The target is cytochrome-b5 reductase from Mesocestoides corti.

Target sequence: MVCGGTGLTPMYQLLKHILKSSSDKTKISLVFANQTESDILMRDELEQLRDQNQSQFRIWYTVANPPQNWNYSVGYVDQKMLEEHCYPAGENTVNLLCGPPMMIQNACVPSLTALGHKRESILIF

Starting nanobody, numbered sequentially along the chain: QVQLQESGGGLVQAGGSLRLSCAASGTIRSIKFRGWYRQAPGKEREFVAAIIRRTRIYYADSVKGRFTISRDNAKNTVYLQMNSLKPEDTAVYYCAVVASVSGSDYNIAYWGQGTQVTVSS

Computed backbone of the complex, before any changes:
Amino acid sequence: MVCGGTGLTPMYQLLKHILKSSSDKTKISLVFANQTESDILMRDELEQLRDQNQSQFRIWYTVANPPQNWNYSVGYVDQKMLEEHCYPAGENTVNLLCGPPMMIQNACVPSLTALGHKRESILIF
Amino acid sequence: QVQLQESGGGLVQAGGSLRLSCAASGTIRSIKFRGWYRQAPGKEREFVAAIIRRTRIYYADSVKGRFTISRDNAKNTVYLQMNSLKPEDTAVYYCAVVASVSGSDYNIAYWGQGTQVTVSS
Repeated sequence: MVCGGTGLTPMYQLLKHILKSSSDKTKISLVFANQTESDILMRDELEQLRDQNQSQFRIWYTVANPPQNWNYSVGYVDQKMLEEHCYPAGENTVNLLCGPPMMIQNACVPSLTALGHKRESILIF
Repeated sequence: QVQLQESGGGLVQAGGSLRLSCAASGTIRSIKFRGWYRQAPGKEREFVAAIIRRTRIYYADSVKGRFTISRDNAKNTVYLQMNSLKPEDTAVYYCAVVASVSGSDYNIAYWGQGTQVTVSS
């Protein structure tokens, strides 16, 4: 999953229900882009889900304007960030994208394509 | 160019049933996600049910056992059967479909305009 800003809301609900299903072993990696640390929507809820589901769910943040002592990425989503934090291309990998059109069209889709992801595996919300 | 036409909403008494339909029209090649969301006044839009890819079905806890999502691939239509309705189910229900169209390889989300469901006590 790659989300920007308020694009998290529809993805959060789906994410929560996938993780609650004991029969669903789907692993989820979220890359969440925002302007600042304070703009990260539902951060406490997201991190609680991560802590309760460490085998299935991980989170990476990127912000344009980081605070002091920031331990995640800075700037726009790019290919290196997606290579490190998204799952590899494969028939069992699906990419859910939700956020600003510029992020999706100019960063996410080109980067995922360069990493070998097929267009049919890319779902743009 | 995909258009979603929702129908089946209305006023119903608590304990009653409604069946929502969402017909997708246009130059559709494939549908990878079919879902229902709802939004009550003053609340955020919330997930209700979804069919992901071919067979993965998910329900929100608040509707599990009462609502059933289904589809008719020949008609490109997704349904939501709502039984044992409660006043808490009152909301505008939105259909969401992620689909590819002729001339494009990408799967893009389309949202319906919403249908009002009102459950009186």

All structures here are computed, and every verdict on binding comes from a predicted interface rather than a measurement.

Step 1 makes three mutations in the binder: F to L at position 33 in CDR1, and R to L at position 56 and Y to Q at position 58 in CDR2. The starting design, which serves as the baseline, cannot be placed reliably on the target, so what its residues touch is unknown. The variant is a poorer predicted binder and is dropped. Its placement is also uncertain. Removing two aromatic rings and a charge may take away useful surface, but no single mutation can be blamed.

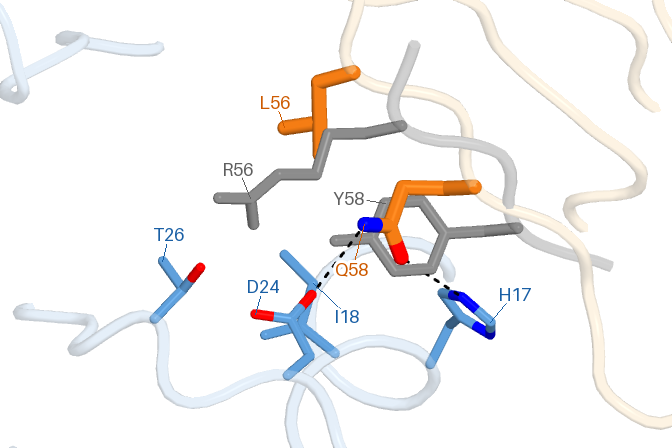
Y to Q at position 58 and R to L at position 56, with old side chains in gray, new ones in orange, and target H17, I18, D24 and T26 in blue. Only one of the repeated predictions is pictured each time, with dashes for its possible hydrogen bonds; only those that persist from model to model count as bonds in the text.

Step 2 combines F to Y at position 33 with two CDR2 mutations, I to F at position 52 and R to K at position 53. None of the old residues has a known partner. Predicted binding is essentially unchanged, and the baseline stays. This variant does settle into a definite pose: binder Y33 lies against target F125, binder F52 nestles among target L14, L96 and L123, and binder K53 grazes target E91 and V94. The rings find a hydrophobic patch, though these contacts do not explain why no gain follows.

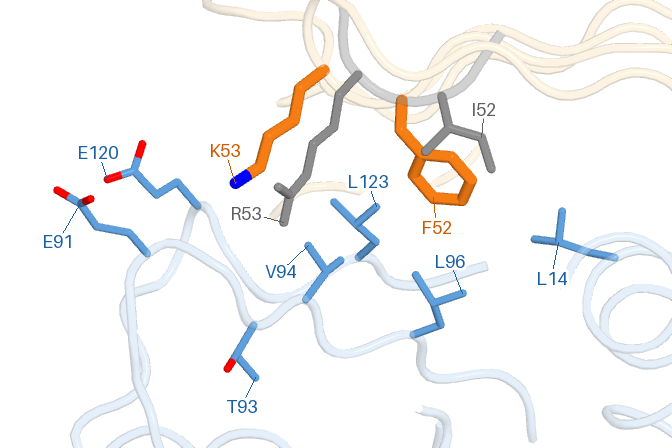
I to F at position 52 and R to K at position 53, with target L14, E91, V94, L96 and L123 among the residues drawn.

Step 3 changes A to F at position 109 in CDR3, where the alanine has no assignable contacts. Computed binding goes down, so the mutation is set aside. The variant has no dependable pose to show why the much larger side chain is unfavorable in this sequence.

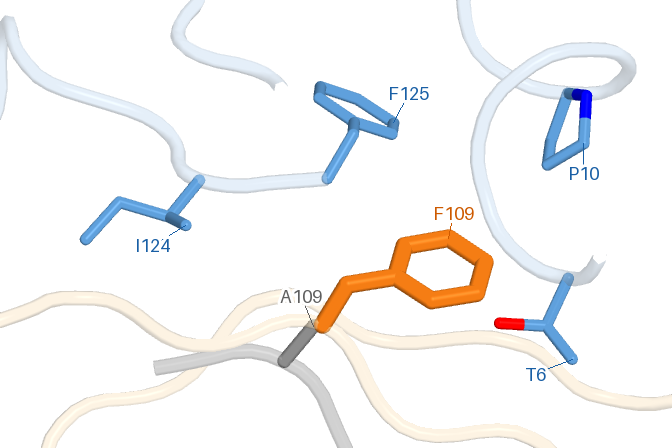
A to F at position 109, with target T6, P10, I124 and F125.

Step 4 tries D to L at position 105, replacing a CDR3 acid whose partners are unknown. Predicted binding stays about level, and the aspartate remains. Trading a charge for a hydrophobic group of similar size leaves the docking unresolved.

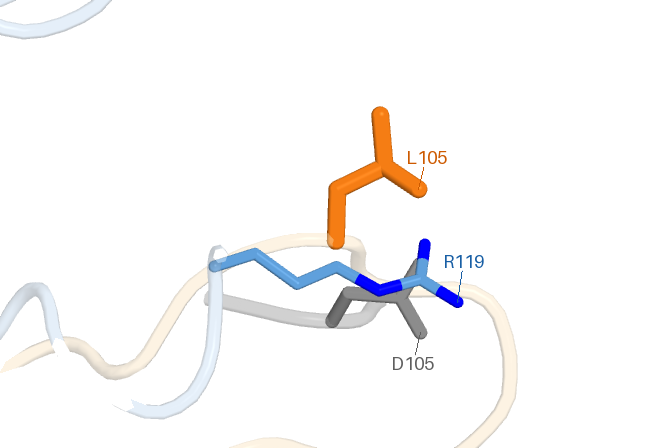
D to L at position 105, with target R119.

Step 5 alters the same unplaced residue, with D to E at position 105. The result is neither a better nor a poorer predicted binder. Glutamate keeps the negative charge and reaches one carbon farther, which apparently does little to settle the complex.

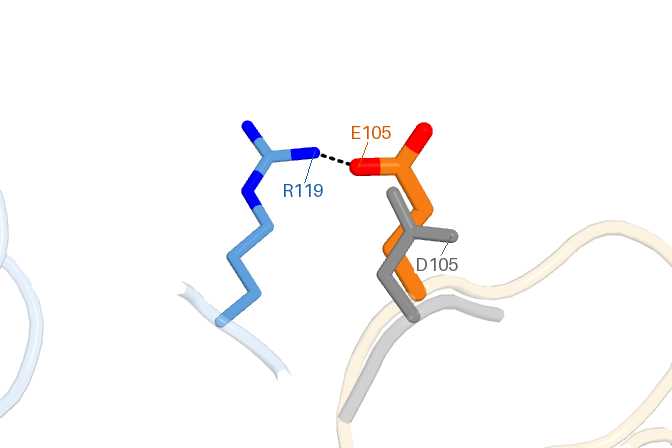
D to E at position 105, with target R119.

Step 6 brings together I to D at position 52, Y to V at position 58 and, in CDR3, I to V at position 108. The contacts of all three old residues are undetermined. Predicted binding is reduced, and the set is discarded. No trustworthy pose emerges. An acid replacing a hydrophobic residue could be costly to bury, and valine offers less surface than tyrosine, but this step cannot separate those possibilities.

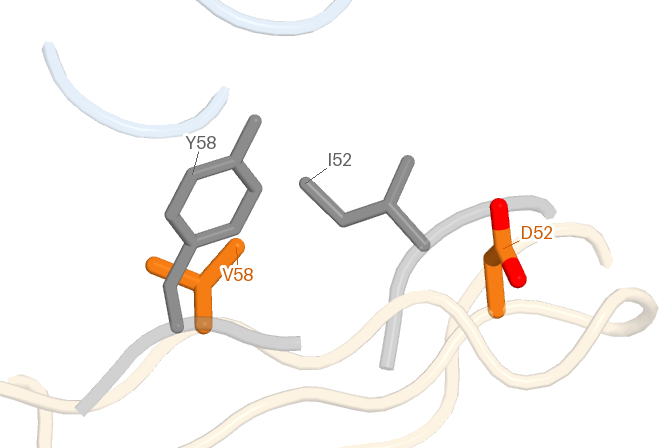
Y to V at position 58 and I to D at position 52, with the old binder laid onto the new pose and no target residue near enough to draw.

Step 7 is R to S at position 56, a CDR2 arginine with no established partner. Computed binding holds roughly steady, and the arginine is retained. Placement stays uncertain, but the long, charged side chain seems dispensable in this baseline. Loss of that charge alone is therefore an unlikely explanation for step 1.

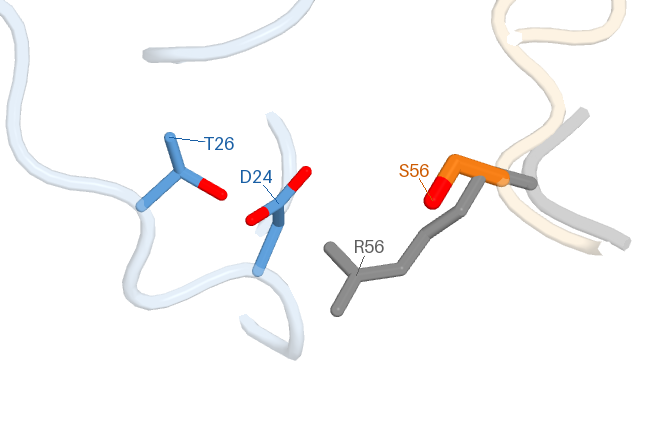
R to S at position 56, with target D24 and T26.

Step 8 returns to the CDR3 aspartate, still without known contacts, for D to Q at position 105. Predicted binding is about the same. A neutral amide preserves hydrogen-bonding ability while removing the charge, and it brings the docking no closer to being defined.

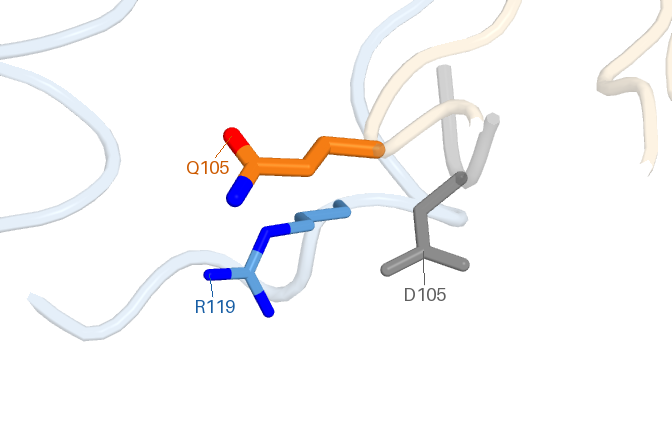
D to Q at binder position 105, with target R119.

Step 9 spans the three CDRs with F to D at position 33, R to K at position 56 and N to D at position 107. What the original side chains touch cannot be determined. The combination is expected to hurt and is not kept. The variant has no reliable placement either. Two new carboxylates, one replacing a ring, may make the loops harder to bury, although neither is tested alone.

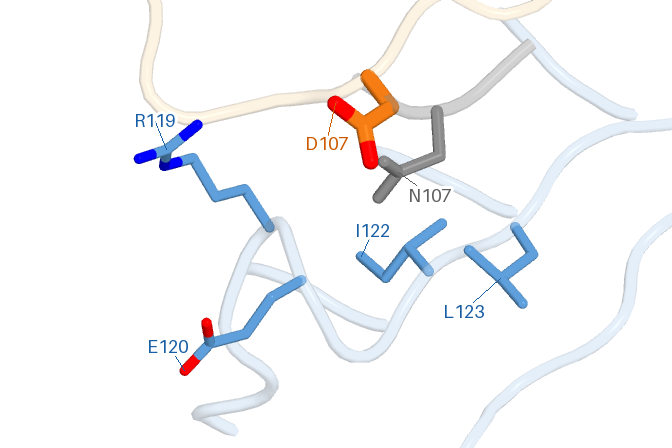
N to D at position 107, with target R119, E120, I122 and L123.

Step 10 reverses the charge of the unplaced CDR3 aspartate through D to K at position 105. There is no appreciable change in computed binding, and the pose remains in doubt. If the baseline depended on a salt bridge from this residue, a reversal would probably carry a penalty.

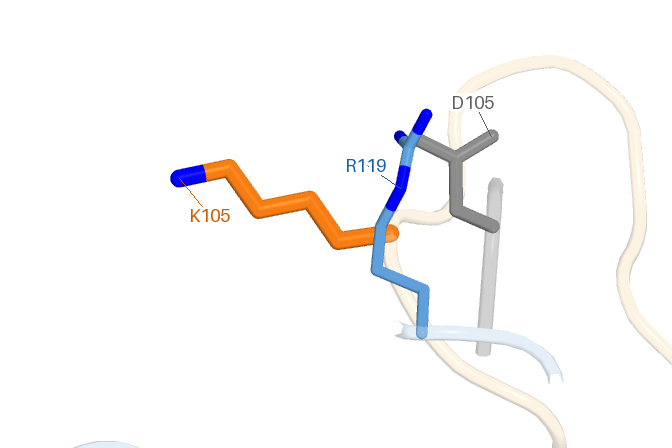
D to K at position 105, with target R119.

Step 11 isolates one part of step 6, I to V at position 108, where the isoleucine's contacts are unknown. Predicted binding is effectively unchanged, and isoleucine stays. The docking is still unclear, but losing one carbon seems tolerable. That points toward the CDR2 mutations, or the combination, as the cause of the earlier decline.

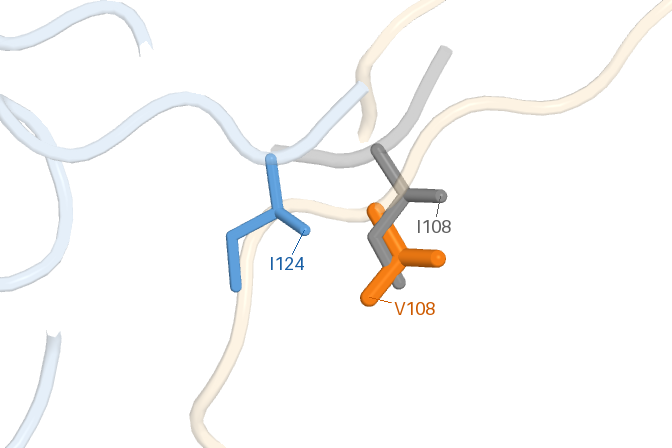
I to V at position 108, with target I124.

Step 12 makes the single mutation Y to R at position 58, a CDR2 tyrosine with no identifiable partners in the baseline. This gives a poorer predicted binder, and the tyrosine is kept. There is no credible pose to interpret. Still, variants carrying Q, V and R here have all lost ground, which suggests that the phenolic ring is useful. Only the arginine variant isolates the position.

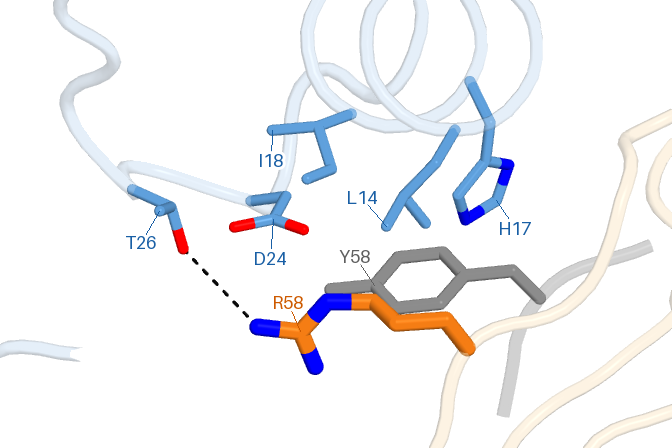
Y to R at position 58, with target L14, H17, I18, D24 and T26.

Step 13 introduces D to T at position 105, again with no contacts to assign to the aspartate. Computed binding hardly moves, and the complex stays ill defined. Hydrophobic, acidic, neutral polar and basic replacements all behave alike, so this side chain probably is not what limits the starting design.

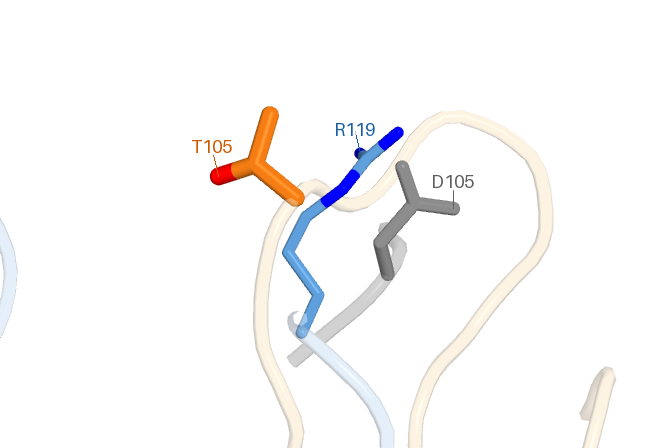
D to T at position 105, with target R119.

Step 14 is A to S at position 109, the CDR3 alanine whose surroundings are undetermined. The mutation is expected neither to help nor to hurt, leaving the starting design as the baseline. Serine adds only a hydroxyl, perhaps too small a change to matter, and the binder still lacks a settled position.

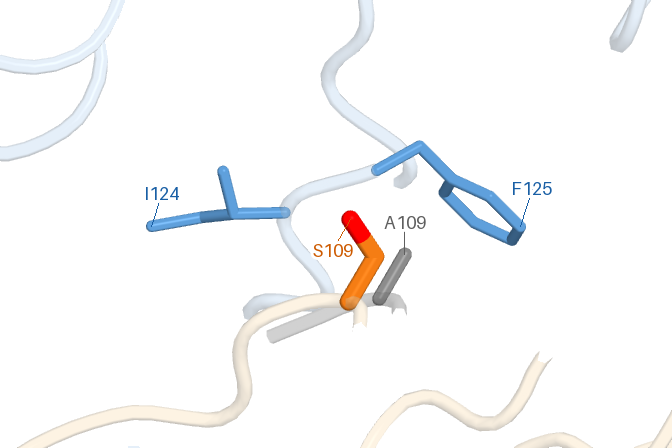
A to S at position 109, with target I124 and F125.

Step 15 puts a leucine in each CDR: F to L at position 33, I to L at position 52 and Y to L at position 106. None of the outgoing residues has defined contacts. Predicted binding is improved, and all three mutations enter the new baseline.

The binder now docks with confidence. Its L106 sits against target Q105, V109 and I124, bridging a helix and a strand. Binder L33 meets target L14, while binder L52 only brushes target I18 and L123. Leucine's branched, nonpolar side chain plausibly suits these largely aliphatic surfaces. The contacts make L106 and L33 look more important than L52, but no variant isolates any of them. L33 also appears in the unsuccessful step 1, so it does not guarantee a gain.

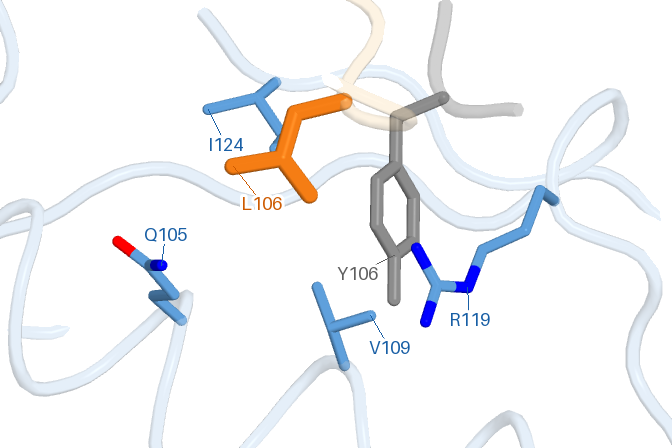
Y to L at position 106, with target Q105, V109, R119 and I124.

Step 16 applies A to F at position 109 to this new baseline. Here the alanine rests against target F125, and its backbone forms a hydrogen bond with the backbone of target I124. The variant is a far better predicted binder and becomes the baseline.

Binder F109 keeps both interactions and extends to target G7 and P10. Elsewhere, binder L33 gains contact with target F125, binder Y58 comes against target H17, and the binder's framework W111 donates a hydrogen bond to the backbone of target T6. The likely reason is that the ring fills space between target P10 and F125 that a methyl group cannot, seating the wider interface more closely. The same mutation lowers computed binding in step 3, and the two backgrounds differ only by the three leucines. The ring's value thus depends on that set, perhaps because it needs CDR3 already positioned along the target strand.

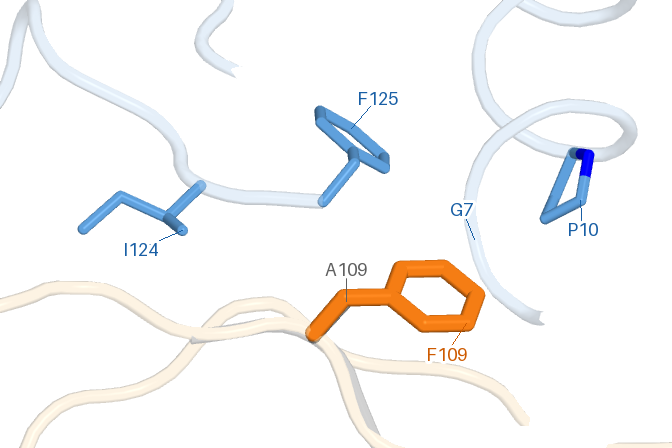
A to F at position 109, with target G7, P10, I124 and F125.

Step 17 changes K to S at position 32 in CDR1, where the lysine lies against target E120. Computed binding goes up, and the serine is carried forward.

Binder S32 makes only glancing contact with target E120, and the contacts around target R119 rearrange. Binder S100 gains a hydrogen bond to that arginine, and binder R29 moves against it despite their like charges. Meanwhile, binder D105 loses its packing and salt bridge with target R119, and the binder's framework F47 leaves target L14. A shorter side chain may give the loops room to settle, but this mixture of gains and losses does not clearly explain the improvement. It does show that a lysine beside a glutamate is not always worth preserving.

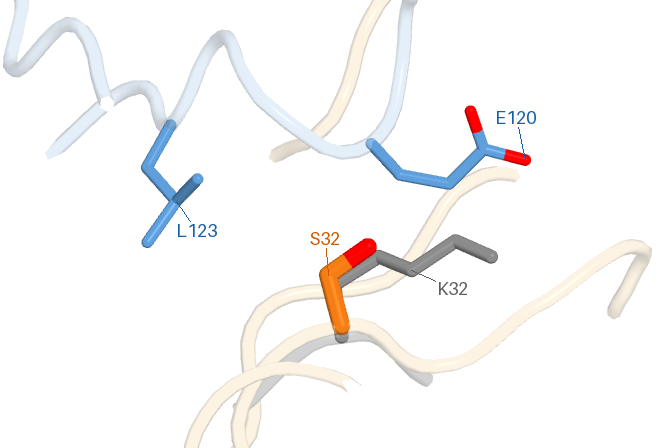
K to S at position 32, with target E120 and L123.

Step 18 tests Y to R at position 59 in CDR2, where the tyrosine just skims target H17. Predicted binding is virtually unchanged, and the mutation is not adopted. The arginine makes the same marginal contact. Binder F47 regains target L14 and binder R56 forms a salt bridge with target D24, while binder W111 loses its hydrogen bond to target T6. These shifts may offset one another, and position 59 itself seems too peripheral to matter much.

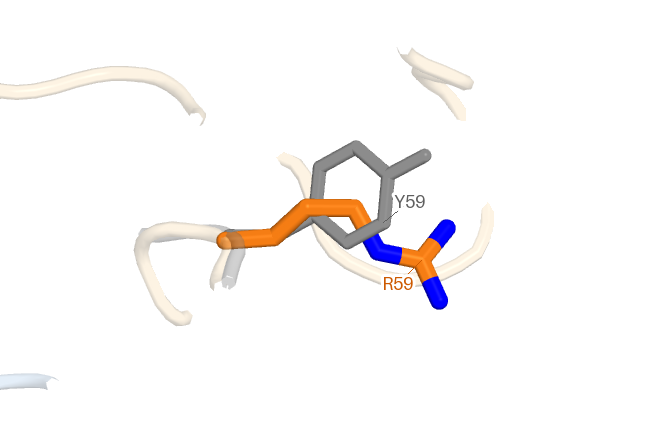
Y to R at position 59, with no target residue near enough to draw.

The best design overall is the baseline from step 17. It carries K to S at position 32, F to L at position 33, I to L at position 52, Y to L at position 106 and A to F at position 109. It is a far better predicted binder than the start, with a confidently modelled interface.

Final sequence: QVQLQESGGGLVQAGGSLRLSCAASGTIRSISLRGWYRQAPGKEREFVAAILRRTRIYYADSVKGRFTISRDNAKNTVYLQMNSLKPEDTAVYYCAVVASVSGSDLNIFYWGQGTQVTVSS

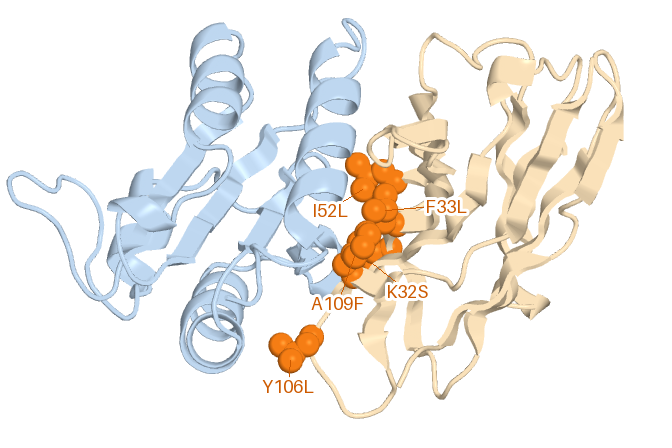
The whole final complex, with the target in pale blue, the binder in pale orange and the side chains that differ from the start as orange spheres.

Against this target, the predictions favor a CDR3 that pairs with the strand around target I124 and covers the neighboring surface with hydrophobic side chains. Binder N107 and F109 make the backbone-to-backbone hydrogen bonds, and N107 also bonds to the backbones of target R119 and I122. Aliphatic residues surround this pairing: binder L106 and I108 on target I124, binder V98 on target L123 and F125, and CDR1's L33 on target L14 and F125. With the three leucines in place, an aromatic ring at binder position 109, reaching target P10, gives the largest predicted gain. Serine is favored over lysine at binder position 32.

The modelled interface also draws on CDR2 and the framework. Binder Y58 lies against target H17 and I18 and hydrogen-bonds to target D24, a setting suited to a ring with a polar tip. The binder's Y37, R45, F47 and W111 engage the target stretch from T6 to H17, though no mutation tests them.

The predictions argue against replacing binder Y58, and against adding the ring at position 109 without the supporting leucines. They also caution against acids at binder positions 33, 52 and 107, although that evidence comes only from combined mutations. Varying binder position 105 brings no predicted benefit, but those tests all use a baseline with no settled pose, and position 109 shows how much a mutation's effect can change with its background.